User: The target is an ArsR family transcriptional regulator from Alphaproteobacteria.

Target sequence: MSANQVIREERRGLILQLLSKVPQFTANEVIIRDHLIGMGCPTGWDVLVGELAWLDEQGLIQLDKPGGLAIAKITRQGQDAADGTTRYPGVRTPLPL

Starting minibinder: MSERERELLEEAKRLIRRFGHIYIPQFAEFFEKNGLDPNDIEIVYLAQNLFVRAKRELEEEAQ

Structure prediction before any mutation:
Amino acid sequence: MSANQVIREERRGLILQLLSKVPQFTANEVIIRDHLIGMGCPTGWDVLVGELAWLDEQGLIQLDKPGGLAIAKITRQGQDAADGTTRYPGVRTPLPL
Amino acid sequence: MSERERELLEEAKRLIRRFGHIYIPQFAEFFEKNGLDPNDIEIVYLAQNLFVRAKRELEEEAQ
């Protein structure tokens, strides 16, 4: 597995973990991106858009753009992937929370 | 903008300055400290939009 694949899979796991801890399990894309940067996972806008689209396609989040900003809400399946209950291909949880 | 919204905006700015970025785990404390209902989705959206505005204003101040 390439280093880029590992980073991508870890970013997906970080996104799911942060959504599982925010009130109502939802956050807009600005909130998500800035949090990722603060966690030491620099993420460009194009990269974030792609990761959110992928997570939505897999059913791990629900993605909506009610005012021009993407808003993500984690699903039950996404929460299971985030806490390690379910091993989900393409998602890696970071070392212990 | 109401005085309460202005106060919330300033608190959001203070948190962003402290951590250097928007830090999601602080939202539960932000809601409790400011008497915001985390079970009201409209309040959650409002709070997040305040943090987005706070981030933008801090970036403008740094220019």
């Amino acid at each position: 597995m390439s280093a880029n694949q590992v980073i991508r899979e870890e970013r997906r796991g970080l996104i799911l973990q942060l959504l599982s801890k925010v009130p109502q399990f939802t956050a807009n894309e600005v909130i998500i991106r800035d949090h990722l940067i603060g966690m030491g996972c620099p993420t460009g806008w194009d990269v974030l858009v792609g990761e959110l689209a992928w997570l939505d396609e897999q059913g791990l989040i629900q993605l909506d753009k009610p005012g021009g900003l993407a808003i993500a809400k984690i699903t039950r399946q996404g929460q299971d992937a985030a806490d390690g209950t379910t091993r989900y291909p393409g998602v890696r949880t970071p070392l212990p929370l | 903008m109401s005085e309460r919204e202005r106060e919330l905006l300033e608190e959001a700015k203070r948190l962003i300055r402290r951590f250097g970025h928007i830090y999601i785990p602080q939202f539960a404390e932000f809601f409790e400290k400011n008497g915001l209902d985390p079970n009201d989705i409209e309040i959650v959206y409002l709070a997040q939009n305040l943090f987005v505005r706070a981030k933008r204003e801090l970036e403008e101040e740094a220019q």

Every structure here, and every gain, loss or tie in binding, is computed rather than measured.

Would ordering Y45W/F51V be expected to give me a better binder?

Model: No, a far worse one is predicted. In the binder's third helix, Trp45 meets target Ile71 as tyrosine did, and Val51 rests against target Ile31, which phenylalanine only grazed. Meanwhile, binder loop residues His21 and Ile22 lose contacts with target Gly38 and Ile31, and a backbone hydrogen bond to target Asp34. That loosening may be the cost, though neither replacement can be singled out.

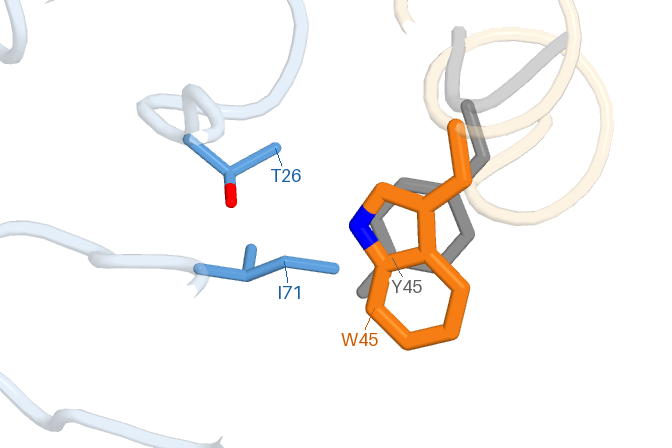
Y45W is shown near target Thr26 and Ile71, with the old side chain gray, the new one orange and target residues blue. These views use one predicted model apiece and draw its polar contacts as dashes; some don't hold up in repeat predictions, and the text doesn't count them.

User: Is the Q26M mutant predicted to bind more strongly than the starting design?

Model: Yes, it is modelled as stronger and becomes the incumbent, the design that the next replacement builds on. Neither glutamine nor methionine at this second-helix position touches the target consistently, and binder Ile24 loses contact with target Ile31, so the contacts do not explain the gain.

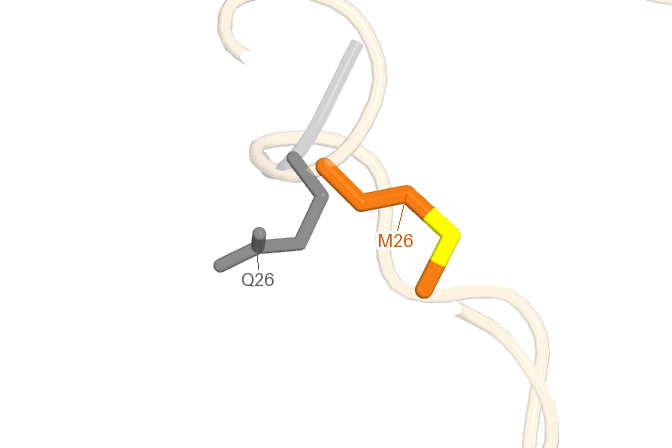
Q26M is shown with no target residue near enough to draw.

User: In predicted binding, is H21N/N39D an improvement or a regression?

Model: A regression. In the binder's loop, Asn21 trades histidine's contact with target Gly38 for contact with target Asp34 and a hydrogen bond to its backbone. However, binder Ile22 loses its own backbone bond to that aspartate, which may offset the new one. Binder loop residue 39 only brushes target Gln24 either way.

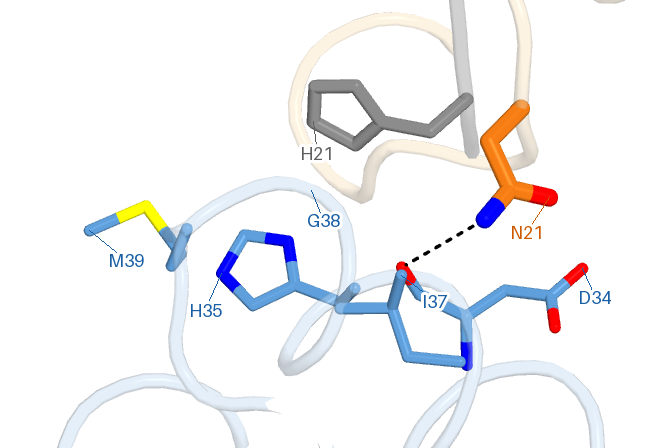
H21N is shown beside target Asp34 and Gly38.

User: Should I expect a better binder if I order H21N/V52M?

Model: No, a far worse one is predicted. Binder Asn21 makes the same trade, while Met52 in the third helix keeps valine's contact with target Val30 and also reaches target Leu69. Binder Ile22 loses backbone hydrogen bonds to target Asp34 and His35, and the longer reach apparently does not compensate.

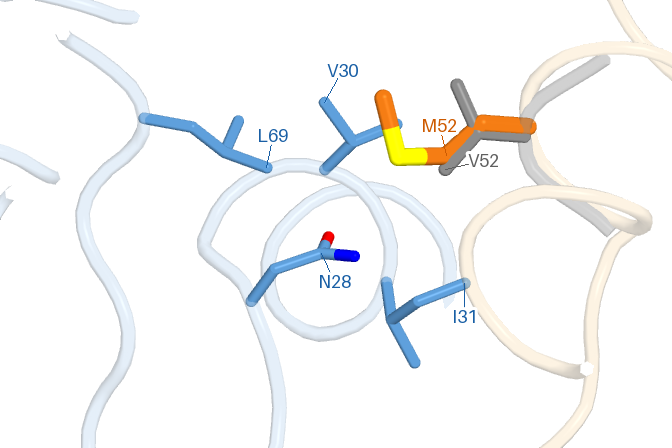
V52M is shown among target Asn28, Val30, Ile31 and Leu69.

User: Is H21Y modelled as a stronger binder than the incumbent?

Model: Yes, it is predicted to be stronger and is kept alongside Q26M. Where histidine met only target Gly38, binder Tyr21 lies against target Asp34, His35 and Gly38. Binder Ile24 regains target Ile31, although binder Ile22 loses a backbone-to-backbone bond with target His35. The larger ring probably helps by covering more of the target helix.

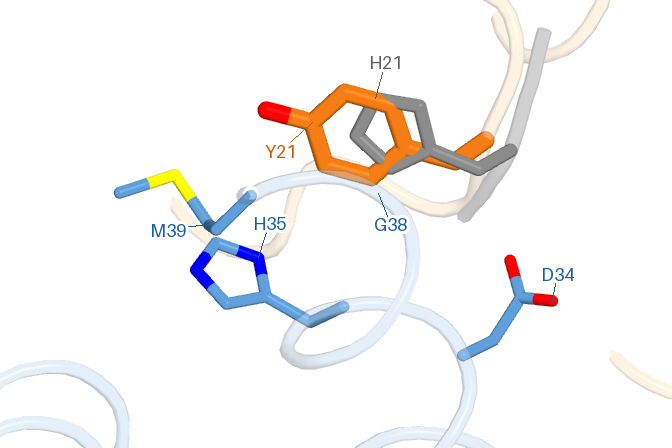
H21Y is shown with target Asp34, His35 and Gly38.

User: Does Y21N/Y23P/N39D improve predicted binding or set it back?

Model: It sets it back a long way. Binder Asn21 only skims the surface tyrosine covered, Pro23 in the second helix gives up target His35, and Asp39 loses asparagine's hydrogen bond to target Gln24. Binder Ile24 also loses target Val22 and its backbone bond to target His35, while binder Phe27 leaves target Ile31. The blame cannot be divided among the replacements.

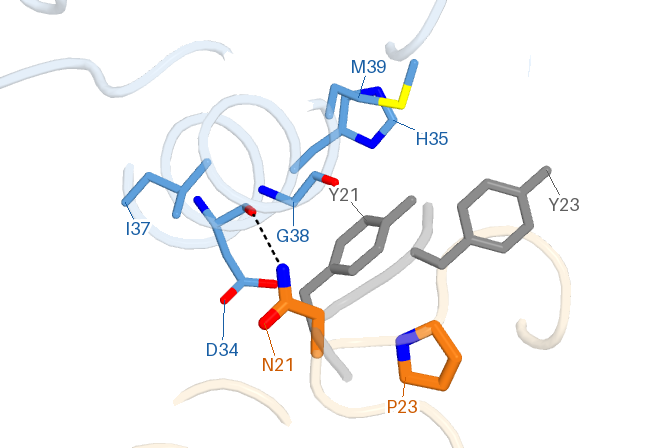
Y21N/Y23P is shown near target Asp34, His35 and Gly38.

User: Would F27L give me a better binder, going by the predictions?

Model: No, a worse one is expected. Binder Phe27, in the second helix, contacts target Pro23 and Ile31, whereas leucine only grazes target Val22 and Pro23. In this incumbent, the smaller side chain seems unable to span that hydrophobic patch.

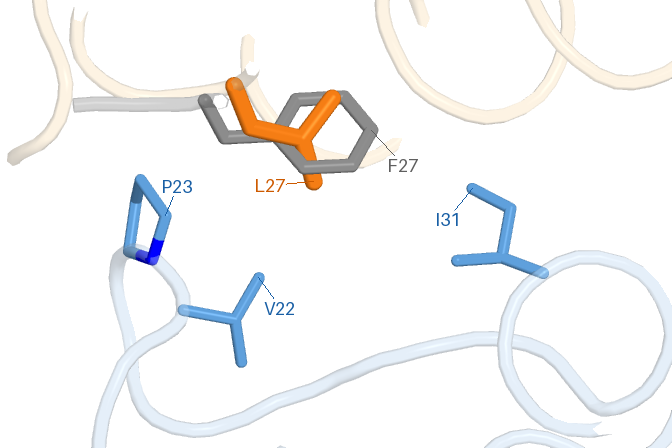
F27L is shown facing target Val22, Pro23 and Ile31.

User: Is the Y21N/R53E mutant computed to be stronger than the incumbent?

Model: No, it is predicted to be far weaker. Binder Asn21 retains only a faint touch on target Asp34. Binder Ile22 and Ile24 lose backbone bonds to target Asp34 and His35 respectively, and binder Tyr23 leaves that histidine. Binder residue 53, in the third helix, has no lasting target contact either way, so the loop is the likelier cause, though the charge reversal may contribute.

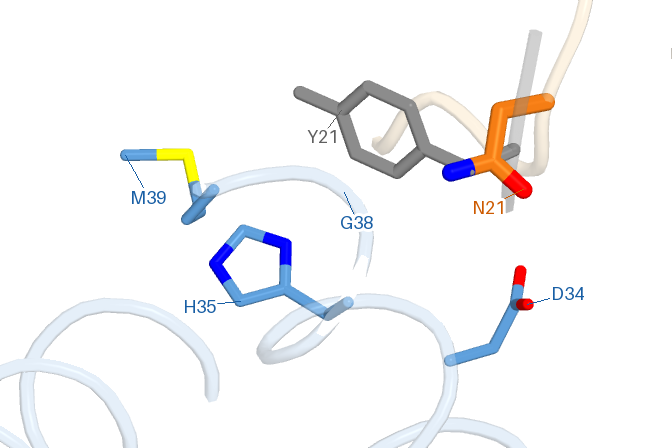
Y21N is shown alongside target Asp34, His35 and Gly38.

User: For modelled binding, is Y21N/F27L an improvement or a regression?

Model: A large regression. Binder Asn21 hydrogen bonds to the backbone of target Asp34 but lacks tyrosine's contacts with target His35 and Gly38. Binder Leu27 merely brushes target Val22, and binder Val44 loses target Pro23. Since F27L alone costs less, removing the tyrosine appears to add harm here.

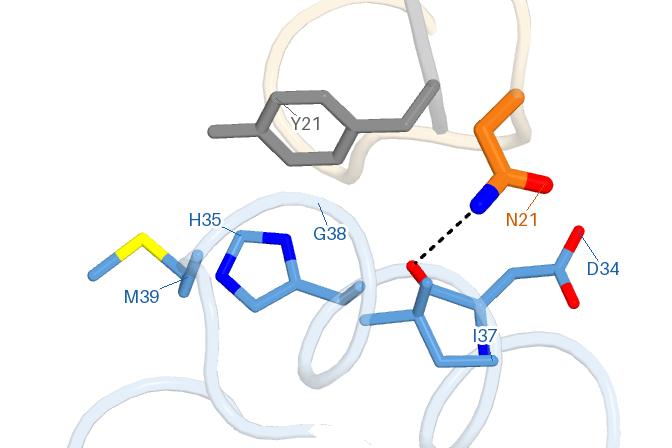
Y21N is shown with target Asp34, His35, Ile37 and Gly38.

User: Would ordering Y21H/M26Q/K55R get me a better predicted binder?

Model: No, it is computed to be far worse. This undoes both accepted replacements, which may be explanation enough. Binder His21 retreats to target Gly38, Gln26 has no stable contact, and binder Tyr23 and Val44 lose target His35 and Pro23 respectively. In the binder's third helix, Arg55 preserves lysine's salt bridge to target Asp34.

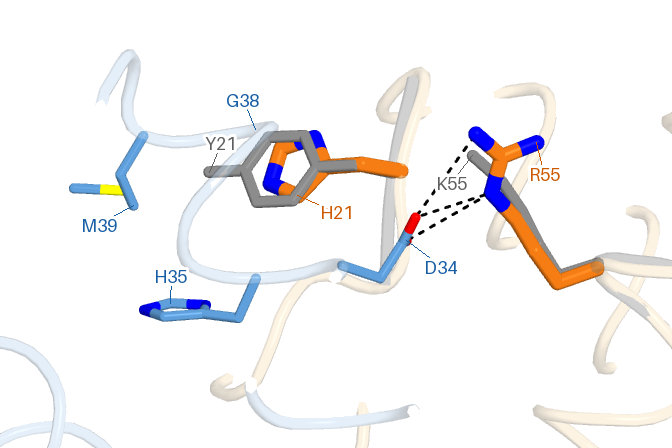
Y21H/K55R is shown around target Asp34, His35 and Gly38.

User: Is Y21N/I22R expected to bind more strongly than the incumbent?

Model: Yes, it is predicted to be stronger, and both replacements carry forward. Binder Asn21 exchanges tyrosine's broad coverage for contact with target Asp34 and a hydrogen bond to its backbone. Binder Arg22 drops isoleucine's contacts with target Ile31, Asp34 and His35. Binder Tyr23 shifts from target His35 to Ile31 and Asp34, hydrogen bonding to the latter, while binder Ile24 leaves target Val22 and Ile31. Earlier mutants with binder Asn21 fare poorly, so Arg22 may permit an arrangement that suits it.

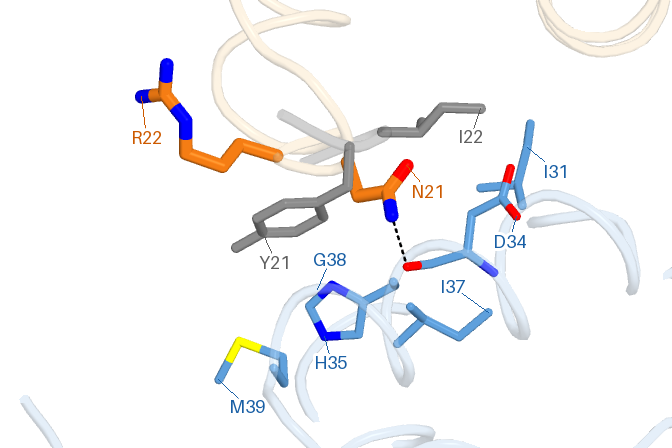
Y21N/I22R is shown near target Ile31, Asp34 and His35.

User: Is I24K/Y45R a step forward or back in predicted binding?

Model: A large step back. Binder Ile24 lies against target Leu18 and Lys21, and binder Tyr45 against target Ile71, but the mutant cannot be placed reliably on the target. Putting positive charges beside hydrophobic residues and a lysine is plausibly unfavorable, though either replacement could be responsible.

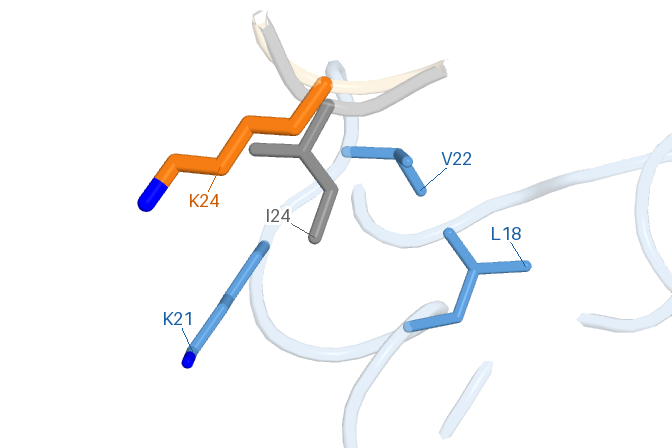
I24K is shown with target Leu18, Lys21 and Val22.

User: If I order K55E, should I expect a better binder?

Model: No, a far worse one is predicted. Binder Lys55 forms a salt bridge with target Asp34, and glutamate puts a negative charge beside that aspartate instead. Turning attraction into repulsion likely outweighs a new contact between binder Asn21 and target Gly38.

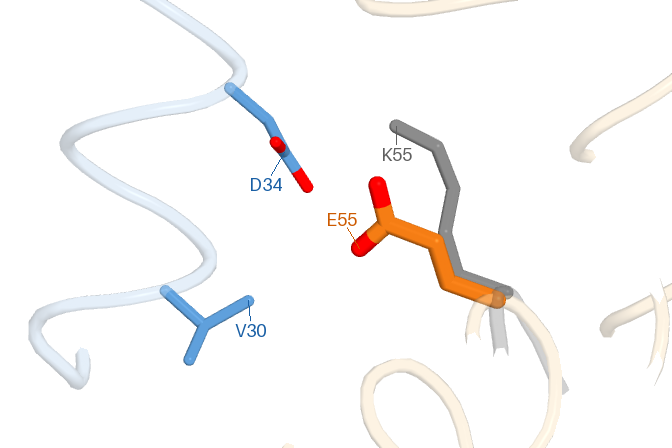
K55E is shown beside target Val30 and Asp34.

User: Is the Y45L mutant modelled as stronger than the incumbent?

Model: No, predicted binding is about equivalent, so binder Tyr45 stays. Leucine maintains the contact with target Ile71, and binder Ile41 picks up target Thr26. A moderate hydrophobic side chain seems sufficient here, without tyrosine's ring or hydroxyl.

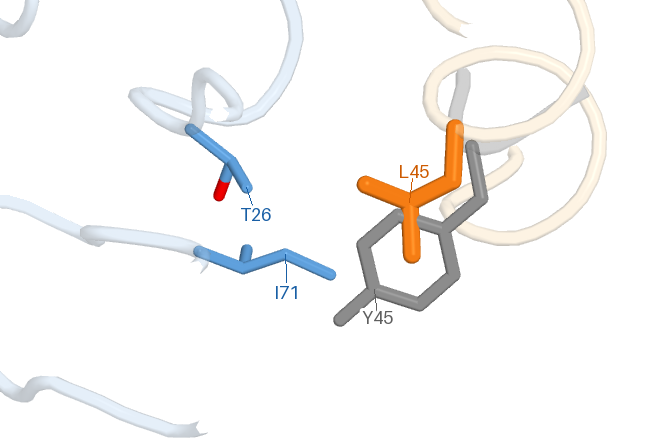
Y45L is shown next to target Thr26 and Ile71.

User: On the present incumbent, is F27L a predicted improvement or regression?

Model: Neither; it is modelled roughly on par and is not adopted. Binder Phe27 contacts target Val22, Pro23 and Ile31, while leucine keeps only the valine. That contact is firmer than in the earlier F27L mutant, which may be why the replacement is now tolerated.

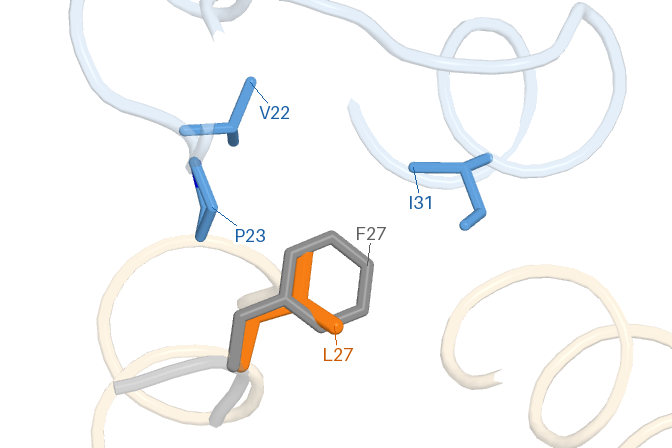
F27L is shown with target Val22, Pro23 and Ile31.

User: Would ordering Y23P/F27L/N39D be expected to give me a better binder than I have now?

Model: Yes, a better one is predicted, and it becomes the incumbent. Binder Pro23 gives up tyrosine's hydrogen bond to target Asp34 and sits against target Ile31 and His35. Binder Leu27 keeps only target Val22, and Asp39 still just skims target Gln24. Binder Asn21 loses its bond to target Asp34 but reaches target Ile37, and the backbone of binder Gln48 gains a bond to target Asn28. Proline often suits the start of a helix, but its share is not isolated. Its poor showing in Y21N/Y23P/N39D suggests that neighbors such as binder Arg22 matter.

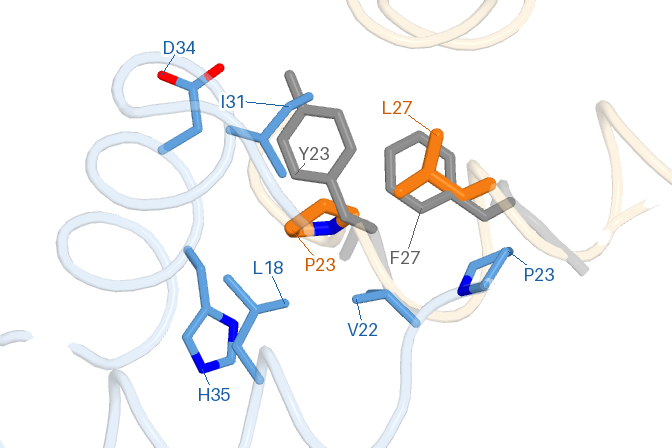
Y23P/F27L is shown among target Val22, Ile31 and His35.

User: Is F31V/Q48S predicted to be a stronger binder than the incumbent?

Model: No, it is computed to be far weaker, with no dependable bound arrangement. Binder Phe31, in the second helix, covers target Pro23. Binder Gln48, in the third, touches target Ala27 and hydrogen bonds to the backbone of target Thr26 and Asn28. The shorter replacements probably cannot reach these partners, though their separate effects are unknown.

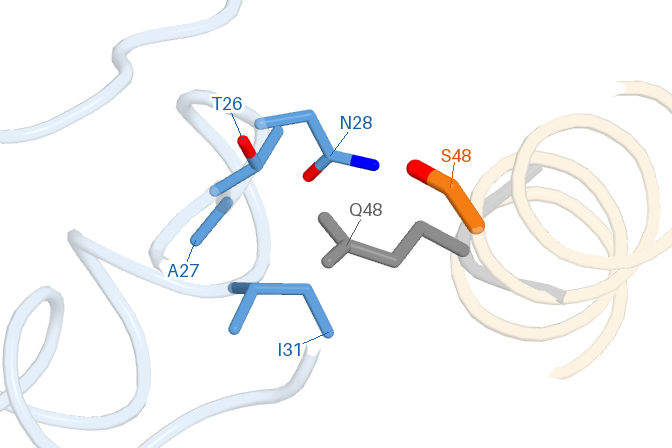
Q48S is shown laid onto the earlier design's pose, near target Thr26, Ala27 and Asn28.

User: In computed binding, is N21Y/D39S/I41H an improvement or a regression?

Model: A regression. Binder Tyr21 adds target Gly38 to asparagine's contacts, His41 in the third helix adds a hydrogen bond to isoleucine's contact with target Gln24, and Ser39 stays marginal. However, binder Leu27 and Phe31 lose target Val22 and Pro23 respectively. That hydrophobic contact may be worth more than the additions.

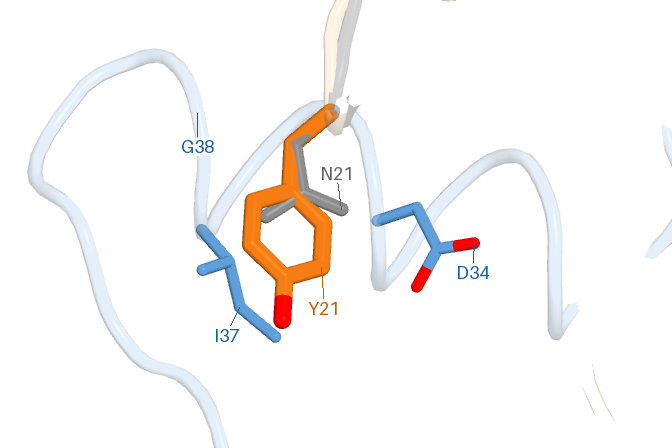
N21Y is shown against target Asp34, Ile37 and Gly38.

User: Would Q48M give me a better binder, by prediction?

Model: No, a worse one is expected. Binder Met48 touches target Ala27, Asn28 and Ile31 and keeps its own backbone bond, while binder Val44 gains target Thr26. But methionine lacks the amide that bonds to the backbone of target Thr26 and Asn28, and added nonpolar contact apparently cannot replace it.

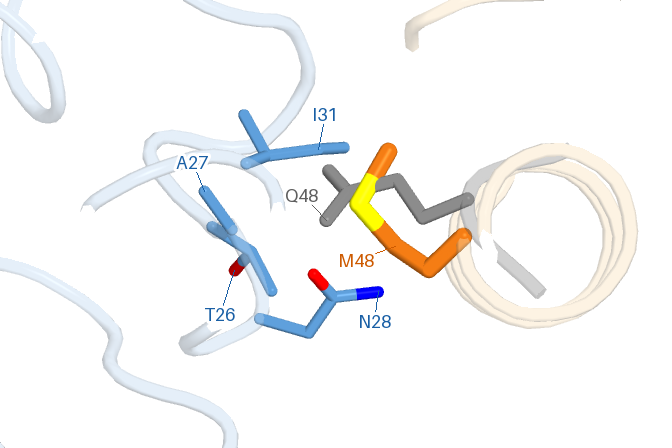
Q48M is shown with target Thr26, Ala27, Asn28 and Ile31.

User: Which design comes out best, and what does this target want from a binder?

Model: The best carries H21N/I22R/Y23P/Q26M/F27L/N39D. It is predicted to bind far better than the start, with a confidently modelled interface.

Final sequence: MSERERELLEEAKRLIRRFGNRPIPMLAEFFEKNGLDPDDIEIVYLAQNLFVRAKRELEEEAQ

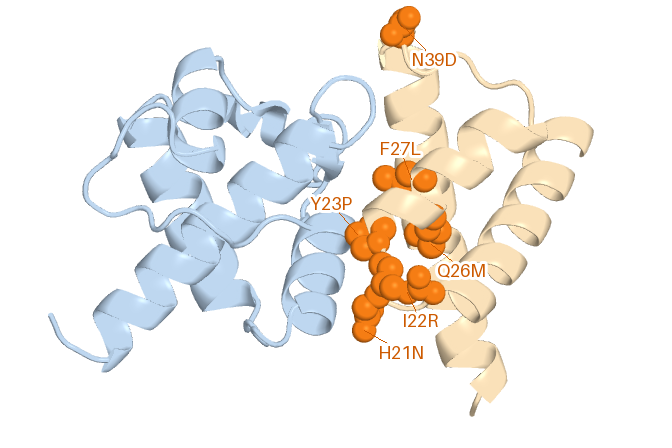
The final complex is shown with the target pale blue, the binder pale orange and side chains that differ from the start as orange spheres.

In the binder's third helix, the predictions favor Gln48, whose amide bonds to the backbone of the target's strand, and a positive side chain at 55 opposite target Asp34. Hydrophobic residues surround them: tyrosine or leucine at 45 against target Ile71, and Val52 against target Val30. Binder Leu27, Phe31, Pro38, Ile41 and Val44 cover the target loop from Val22 to Gln24, while binder Ile24 meets target Leu18 and Lys21.

Along the target helix bearing Asp34, the favored binder residues come in combinations: Tyr21 with Ile22 and Phe27, or, better, Asn21 with Arg22, Pro23 and Leu27. Binder Met26 is favored for reasons the contacts do not reveal.

The predictions argue against a negative charge at binder position 55 or losing the amide at 48. Less certainly, because the replacements come in pairs, they disfavor positive charges at 24 and 45, and shortening 31 and 48 together. Extra contacts alone are a poor guide, since several mutants gain them while losing hydrogen bonds or hydrophobic coverage and are predicted to bind less well.